Student: The target is TsaE, a tRNA threonylcarbamoyladenosine biosynthesis protein from Halanaerobiales: MFLYTTNSPEETVDFGKKLGKLIEPGMVILLIGDLGAGKTCLAGGILKALGVEDYVTSPTYTLVNEYWGSLPVAHFDLYRLDEPDQLFDIGFEEYLDGERVVLIEWPERANGYLPPTHLKVELTGEGERRNISLVPVGAKYRDLCERMKDFVGAGD

The starting design is a 65-residue minibinder: MREVIREFFEEFRRLMRERGGENQKEVYPAFLQMLWAALDEAGDNEELMREKAETILRKIEKLLQ

Predicted complex (target, then binder):
């Protein structure tokens, strides 16, 4: 578990960029937080670090947007998911190919259908201040968190 | 490895198209759990992944009977 505080949207994007530099093929990142908590800002930072130059928006209506940077990326927003088995209709398994980076906003809407190993990123806070919690599940995600601690600590 | 996984997903979709619908709500989450376990256990081992995919498809076919 790793806790970090940002004090502006720009700092939250920068945190996402730093995390994105450490992401490896096939990693699954769960983005947890209330509406307006900064999940899409963080995702945008991750995508920018992965070489995606496109404007990044949450795919609330389409459920998924795909990007192609240094790694292929699937960005899910499951806010409007009615039933978890609707994931079959969009071919969810096709995005879990071991190469794509998968970013999932509102992962709690798909409880029981998500990869058991992942990185949870929880955002809370008020105004422009955010408390960001990294909770790794699985060995490669624990390693990612240790590398992230070193990376942000070295930058201090 | 991408070709192994692509063929696996194509065969899974074929089985679901031909026999799915009655038990989709039970079969799909079971498939996802088996897929994740197989990807984790096989890593970069293409032959092991192929063996696991064949096993998963046989189990899925039984669940759809």
């Amino acid at each position: 578990m790793f806790l970090y505080t940002t004090n502006s949207p720009e700092e939250t994007v920068d945190f996402g960029k730093k995390l994105g530099k450490l992401i490896e093929p096939g990693m699954v990142i769960l983005l947890i937080g209330d509406l307006g908590a900064g999940k899409t800002c963080l995702a945008g930072g991750i995508l920018k670090a992965l070489g995606v130059e496109d404007y990044v928006t949450s795919p609330t209506y389409t459920l998924v947007n795909e990007y192609w940077g240094s790694l292929p990326v699937a960005h899910f927003d499951l806010y409007r998911l009615d039933e978890p088995d609707q994931l079959f209709d969009i071919g969810f398994e096709e995005y879990l190919d071991g190469e794509r980076v998968v970013l999932i906003e509102w992962p709690e809407r798909a409880n029981g259908y998500l990869p058991p190993t992942h990185l949870k990123v929880e955002l809370t806070g008020e105004g422009e201040r955010r408390n960001i919690s990294l909770v790794p599940v699985g060995a490669k995600y624990r390693d990612l968190c240790e590398r992230m601690k070193d990376f942000v600590g070295a930058g201090d | 490895m991408r070709e192994v996984i692509r063929e696996f997903f194509e065969e899974f979709r074929r089985l679901m198209r031909e026999r799915g619908g009655e038990n989709q709500k039970e079969v799909y989450p079971a498939f996802l759990q088996m897929l994740w376990a197989a990807l984790d256990e096989a890593g970069d081992n293409e032959e092991l992944m192929r063996e696991k995919a064949e096993t998963i498809l046989r189990k899925i076919e039984k669940l759809l009977q």

How does it sit?

Tutor: Every structure and binding outcome here comes from computation, not experiment. Two binder helices cover a patch mixing acidic and hydrophobic side chains. Helix 1 reaches the target's Phe88, Glu93, Glu94, Asp97 and Glu99. Helix 2 lays Tyr28, Leu32 and Trp36 along a strip around the target's Tyr113. Residues numbered above 65 are always the target's.

Student: The first round changes Phe9 to Tyr, Leu32 to Gln and Leu39 to Tyr. Phe9 touches Glu93 and Glu94, Leu32 meets Phe92, Glu93 and Tyr113, and Leu39 grazes Leu96. What is the predicted consequence?

Tutor: A steep decline, with no reliable placement. Polar glutamine may suit the aromatic patch poorly, but the mutations aren't separated.

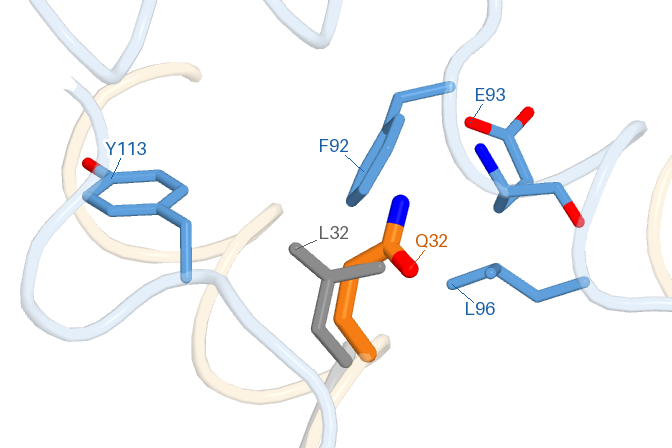
Leu32 to Gln, overlaid on the earlier pose near target Phe92 and Tyr113, with the old side chain gray, the new orange and target residues blue. These views use one predicted model apiece and draw its polar contacts as dashes; the discussion ignores those that don't recur across predictions.

Student: Gln24, on helix 2, rests against Phe88. Could Gln24 to Phe weaken the interaction?

Tutor: Unlikely; it should stay similar, so the start remains our best design, the incumbent. The ring adds Pro84 and Asp85, but lost contacts elsewhere may offset that.

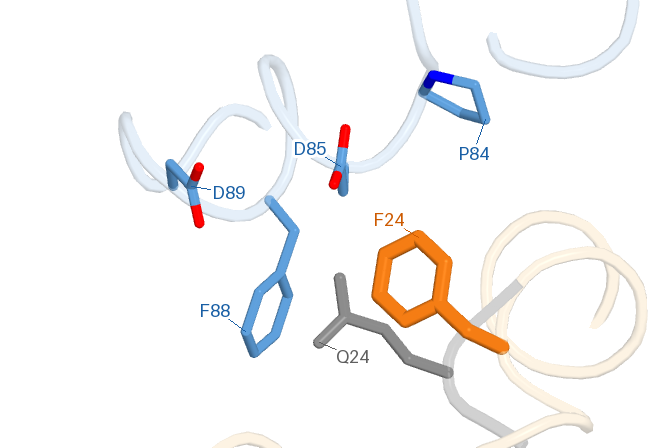
Gln24 to Phe beside target Pro84, Asp85 and Phe88.

Student: Tyr28 touches Leu87, Phe88 and Tyr113 and hydrogen-bonds to Glu93. What happens with Tyr28 to Arg, Phe9 to Met and Leu32 to Phe?

Tutor: Predicted affinity falls sharply, and the binder's position becomes uncertain. Reshaping three interface residues together may spoil the fit.

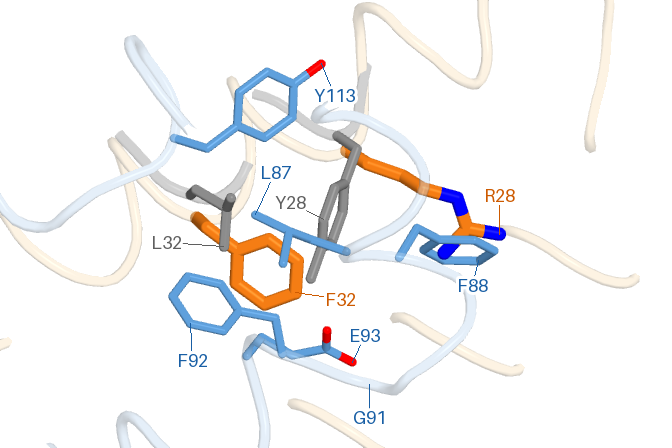
Tyr28 to Arg and Leu32 to Phe, overlaid on the earlier pose near target Phe88, Glu93 and Tyr113.

Student: How does Tyr28 to Asn alone change binding?

Tutor: It severely erodes modelled binding, leaving no dependable arrangement. Asparagine is probably too small and polar to replace the ring.

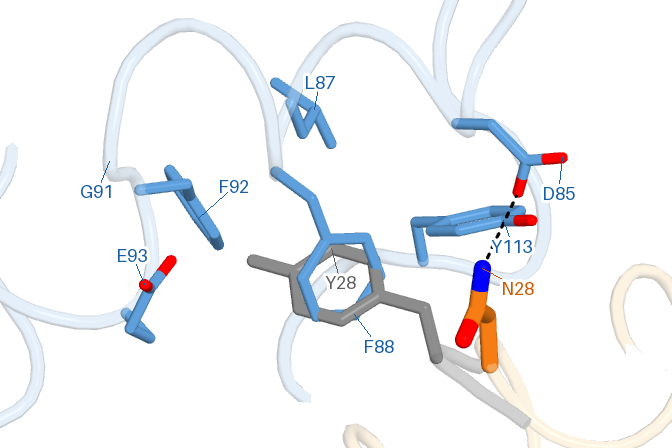
Tyr28 to Asn near target Leu87, Phe88 and Tyr113.

Student: Lys25 lies against Asp85. Briefly: Lys25 to Asn and binding?

Tutor: Essentially no predicted effect, so it isn't kept. Asparagine still touches Asp85 and hydrogen-bonds to it, apparently an even trade.

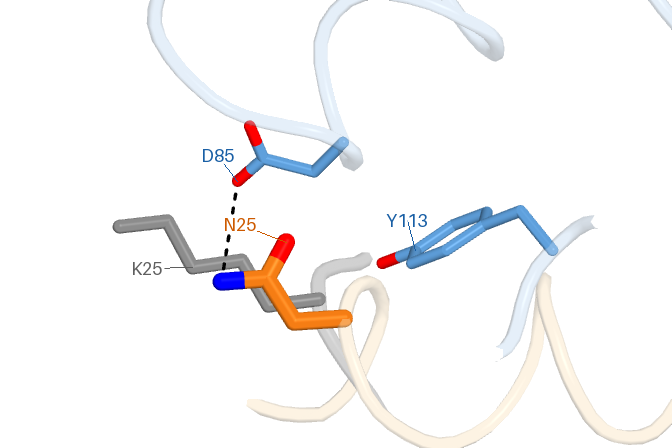
Lys25 to Asn with target Asp85 and Tyr113.

Student: Next come Gln24 to Trp, Leu32 to Ile and Phe31 to Asn, replacing a ring that touches Glu93. Your short verdict?

Tutor: A large computed decline, without a trustworthy pose. Losing that ring or branching position 32 closer to the backbone could disturb packing, though neither is isolated.

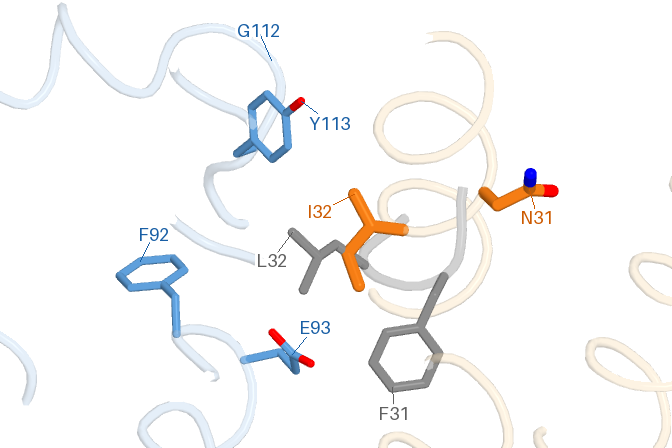
Leu32 to Ile and Phe31 to Asn near target Phe92, Glu93 and Tyr113.

Student: On helix 1, Ile5 touches Asp97, Arg13 brushes Glu93 and Glu94, and Met16 meets Phe88. Could Ile5 to Val, Arg13 to Ala and Met16 to Asp weaken the interaction?

Tutor: Yes, they are predicted to, and no clear pose emerges. Removing a positive charge and adding a negative one plausibly clashes with this acidic surface.

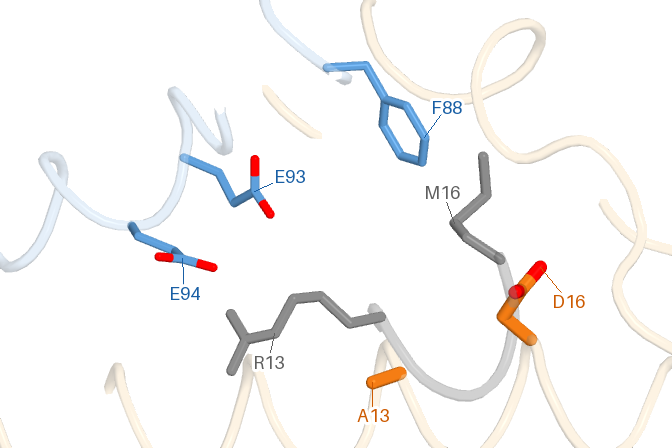
Arg13 to Ala and Met16 to Asp near target Phe88, Glu93 and Glu94.

Student: Phe12 contacts Phe88 and Glu93. What happens when Phe12 to Leu joins Ile5 to Val and Tyr28 to Asn?

Tutor: Expected affinity falls steeply, with the placement unresolved. Asn28 does similar damage alone, so it may be explanation enough.

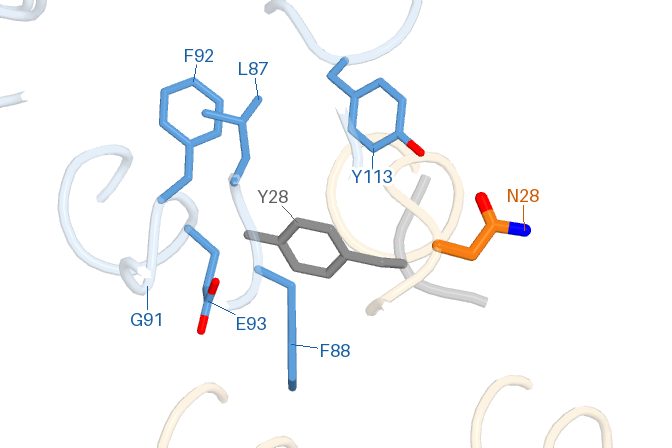
Tyr28 to Asn, overlaid on the earlier pose near target Phe88, Glu93 and Tyr113.

Student: Gln33 only skims Gly112 and Leu114. How do Gln33 to Ser, Lys25 to Asp and Leu32 to Lys change binding?

Tutor: They greatly erode predicted binding, and no convincing complex appears. Lys32 would probably bury a charge among aromatics, while Asp25 might repel Asp85.

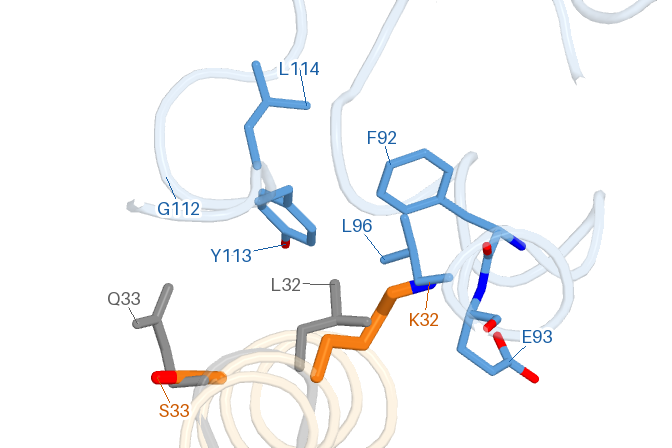
Leu32 to Lys and Gln33 to Ser, overlaid on the earlier pose near target Phe92, Tyr113 and Leu114.

Student: Arg2 forms a salt bridge with Glu99. Briefly: Arg2 to Met?

Tutor: No appreciable effect is predicted, and the incumbent stays. Methionine leans on Asp97 instead, suggesting the bridge is dispensable.

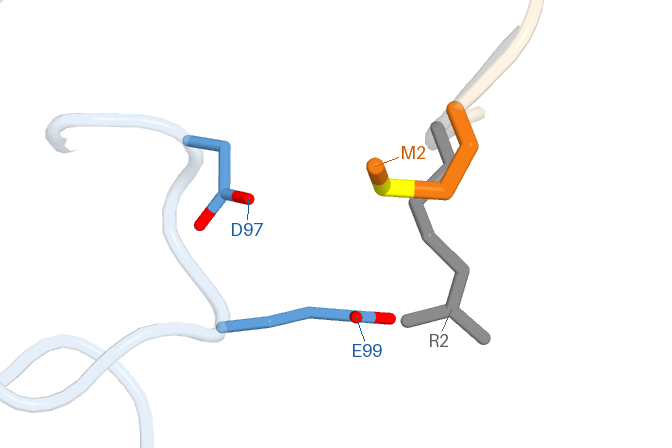
Arg2 to Met with target Asp97 and Glu99.

Student: Leu32 to Gly removes the side chain facing Phe92, Glu93 and Tyr113. Sum up the consequence.

Tutor: A large predicted decline, with no settled pose. Glycine probably leaves a cavity and may also loosen the helix.

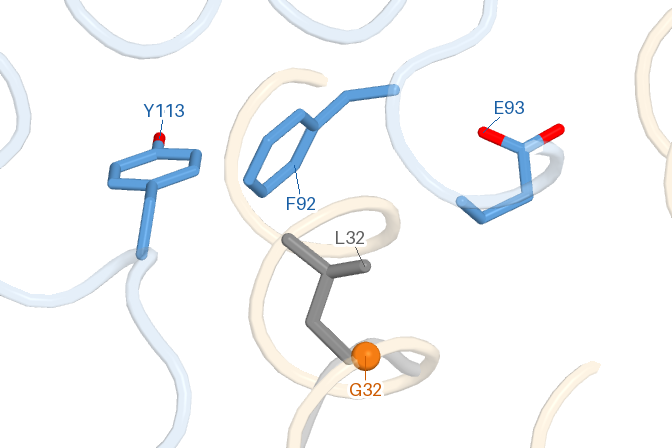
Leu32 to Gly, overlaid on the earlier pose near target Phe92, Glu93 and Tyr113.

Student: Could Phe12 to Tyr, Gln24 to Tyr and Tyr28 to Lys, all replacing neighbours of Phe88, weaken the interaction?

Tutor: Yes, weaker binding is expected. Tyr12 hydrogen-bonds to Glu93, Lys28 forms a salt bridge with it, and Tyr24 finds no lasting partner. The binder shifts, and Met16 loses Phe88. The new polar links apparently cannot repay the lost packing.

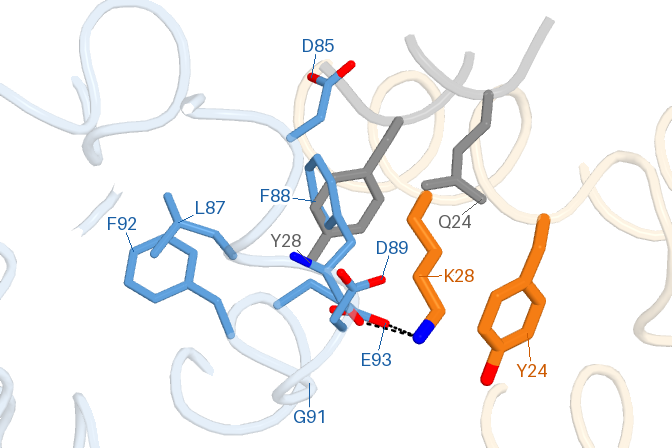
Tyr28 to Lys and Gln24 to Tyr near target Phe88 and Glu93.

Student: Trp36 touches Leu96, Tyr113, Leu114, Pro115 and Pro116. What happens to affinity with Trp36 to Tyr?

Tutor: Predicted affinity rises greatly, and this becomes the incumbent. Tyrosine keeps those partners and hydrogen-bonds to the backbone of Tyr113, while Lys25 gains a salt bridge with Asp85. The site seems to suit a ring with a well-placed polar tip.

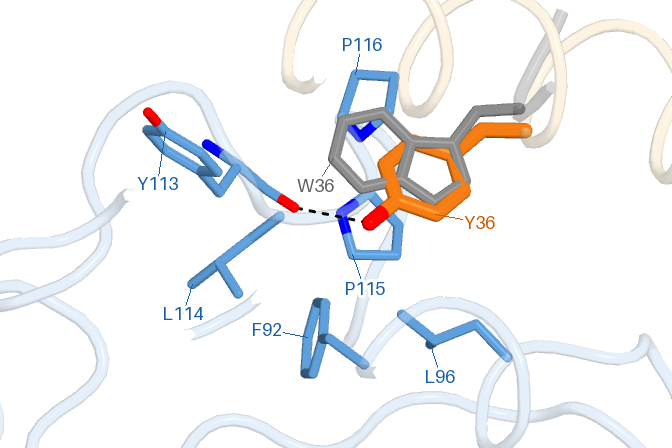
Trp36 to Tyr among target Leu96, Tyr113, Pro115 and Pro116.

Student: On that incumbent come Gln24 to Ser, Val27 to Ile and Tyr28 to Phe. Gln24 touches Phe88, Val27 has no consistent target contact, and Tyr28 hydrogen-bonds to Glu93 and the Phe92 backbone. How does binding change?

Tutor: They boost modelled binding, and all three are carried forward. Phe28 gives up the hydrogen bonds but nestles against Leu87, Phe88, Phe92, Glu93 and Tyr113. Ser24 keeps Phe88, Ile27 stays off the target, and Lys25 moves its bridge to Asp89. The ring probably matters more than its hydroxyl, though no single mutation can take the credit.

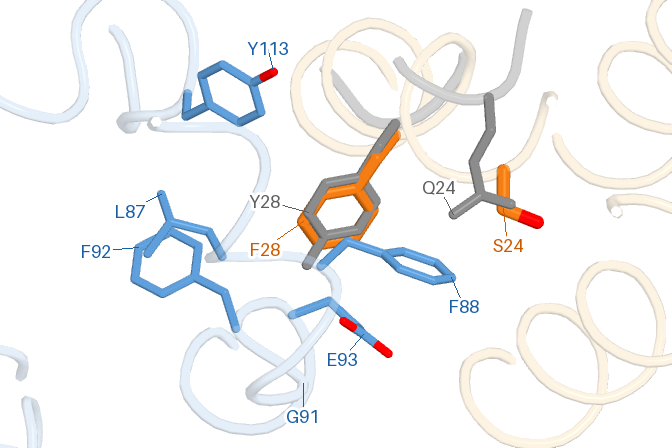
Tyr28 to Phe and Gln24 to Ser near target Phe88, Phe92 and Tyr113.

Student: Tyr36 to Ile replaces the ring bonded to the Tyr113 backbone. Briefly, the effect?

Tutor: It badly impairs predicted binding, so Tyr36 stays. Isoleucine touches only Pro115 and Pro116, and Gln33 loses its hydrogen bonds to the Gly112 and Leu114 backbone. Hydrophobicity without reach seems insufficient.

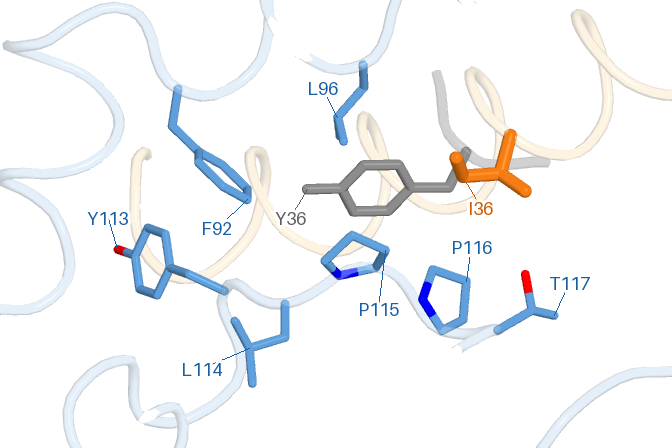
Tyr36 to Ile near target Tyr113, Pro115 and Pro116.

Student: Phe9 now touches Glu93, Glu94 and Asp97, while Phe28 and Leu32 share Phe92, Glu93 and Tyr113. Your verdict on Phe9 to Asn, Phe28 to Ile and Leu32 to Tyr?

Tutor: A steep predicted decline from the incumbent. Tyr32 gains hydrogen bonds to Glu93 and the Phe88 backbone, but Asn9 keeps only Glu93, and Ile28 only Phe88 and Tyr113. Met16 and Ser24 also leave Phe88. Lost packing probably outweighs the new bonds.

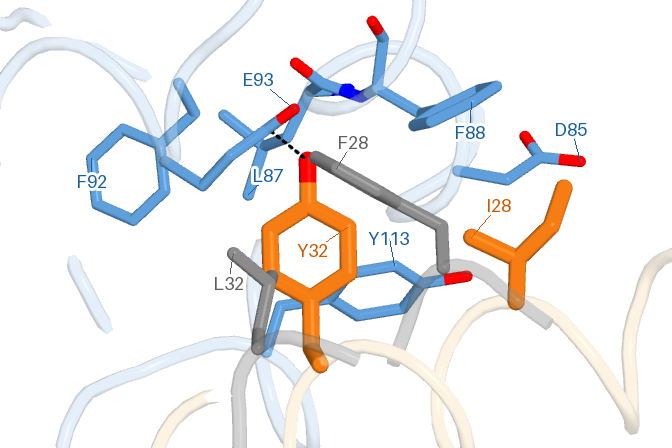
Leu32 to Tyr and Phe28 to Ile near target Phe88, Glu93 and Tyr113.

Student: Which design is best overall?

Tutor: The one carrying Gln24 to Ser, Val27 to Ile, Tyr28 to Phe and Trp36 to Tyr, predicted to bind far better than the start through a confidently modelled interface: MREVIREFFEEFRRLMRERGGENSKEIFPAFLQMLYAALDEAGDNEELMREKAETILRKIEKLLQ

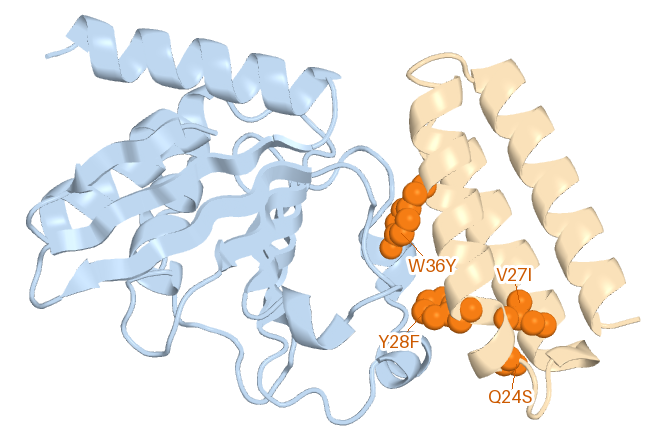
The final complex, with the target pale blue, the binder pale orange and side chains that differ from the start as orange spheres.

Student: So what does this target want from a binder?

Tutor: The predictions favor a hydrophobic ridge on helix 2: an aromatic ring at 28, leucine at 32, and tyrosine at 36 bonding to the target's loop backbone. Phe9, Phe12, Met16 and Phe31 add packing, while Arg13 and Lys25 pair with Glu93 and Asp89, though their individual worth is less certain. Positions 2, 24 and 25 tolerate some change. The predictions disfavor small or charged residues at 28 and 32, isoleucine at 36, and trading broad packing for polar bonds. More tentatively, they discourage adding negative charge opposite this acidic surface.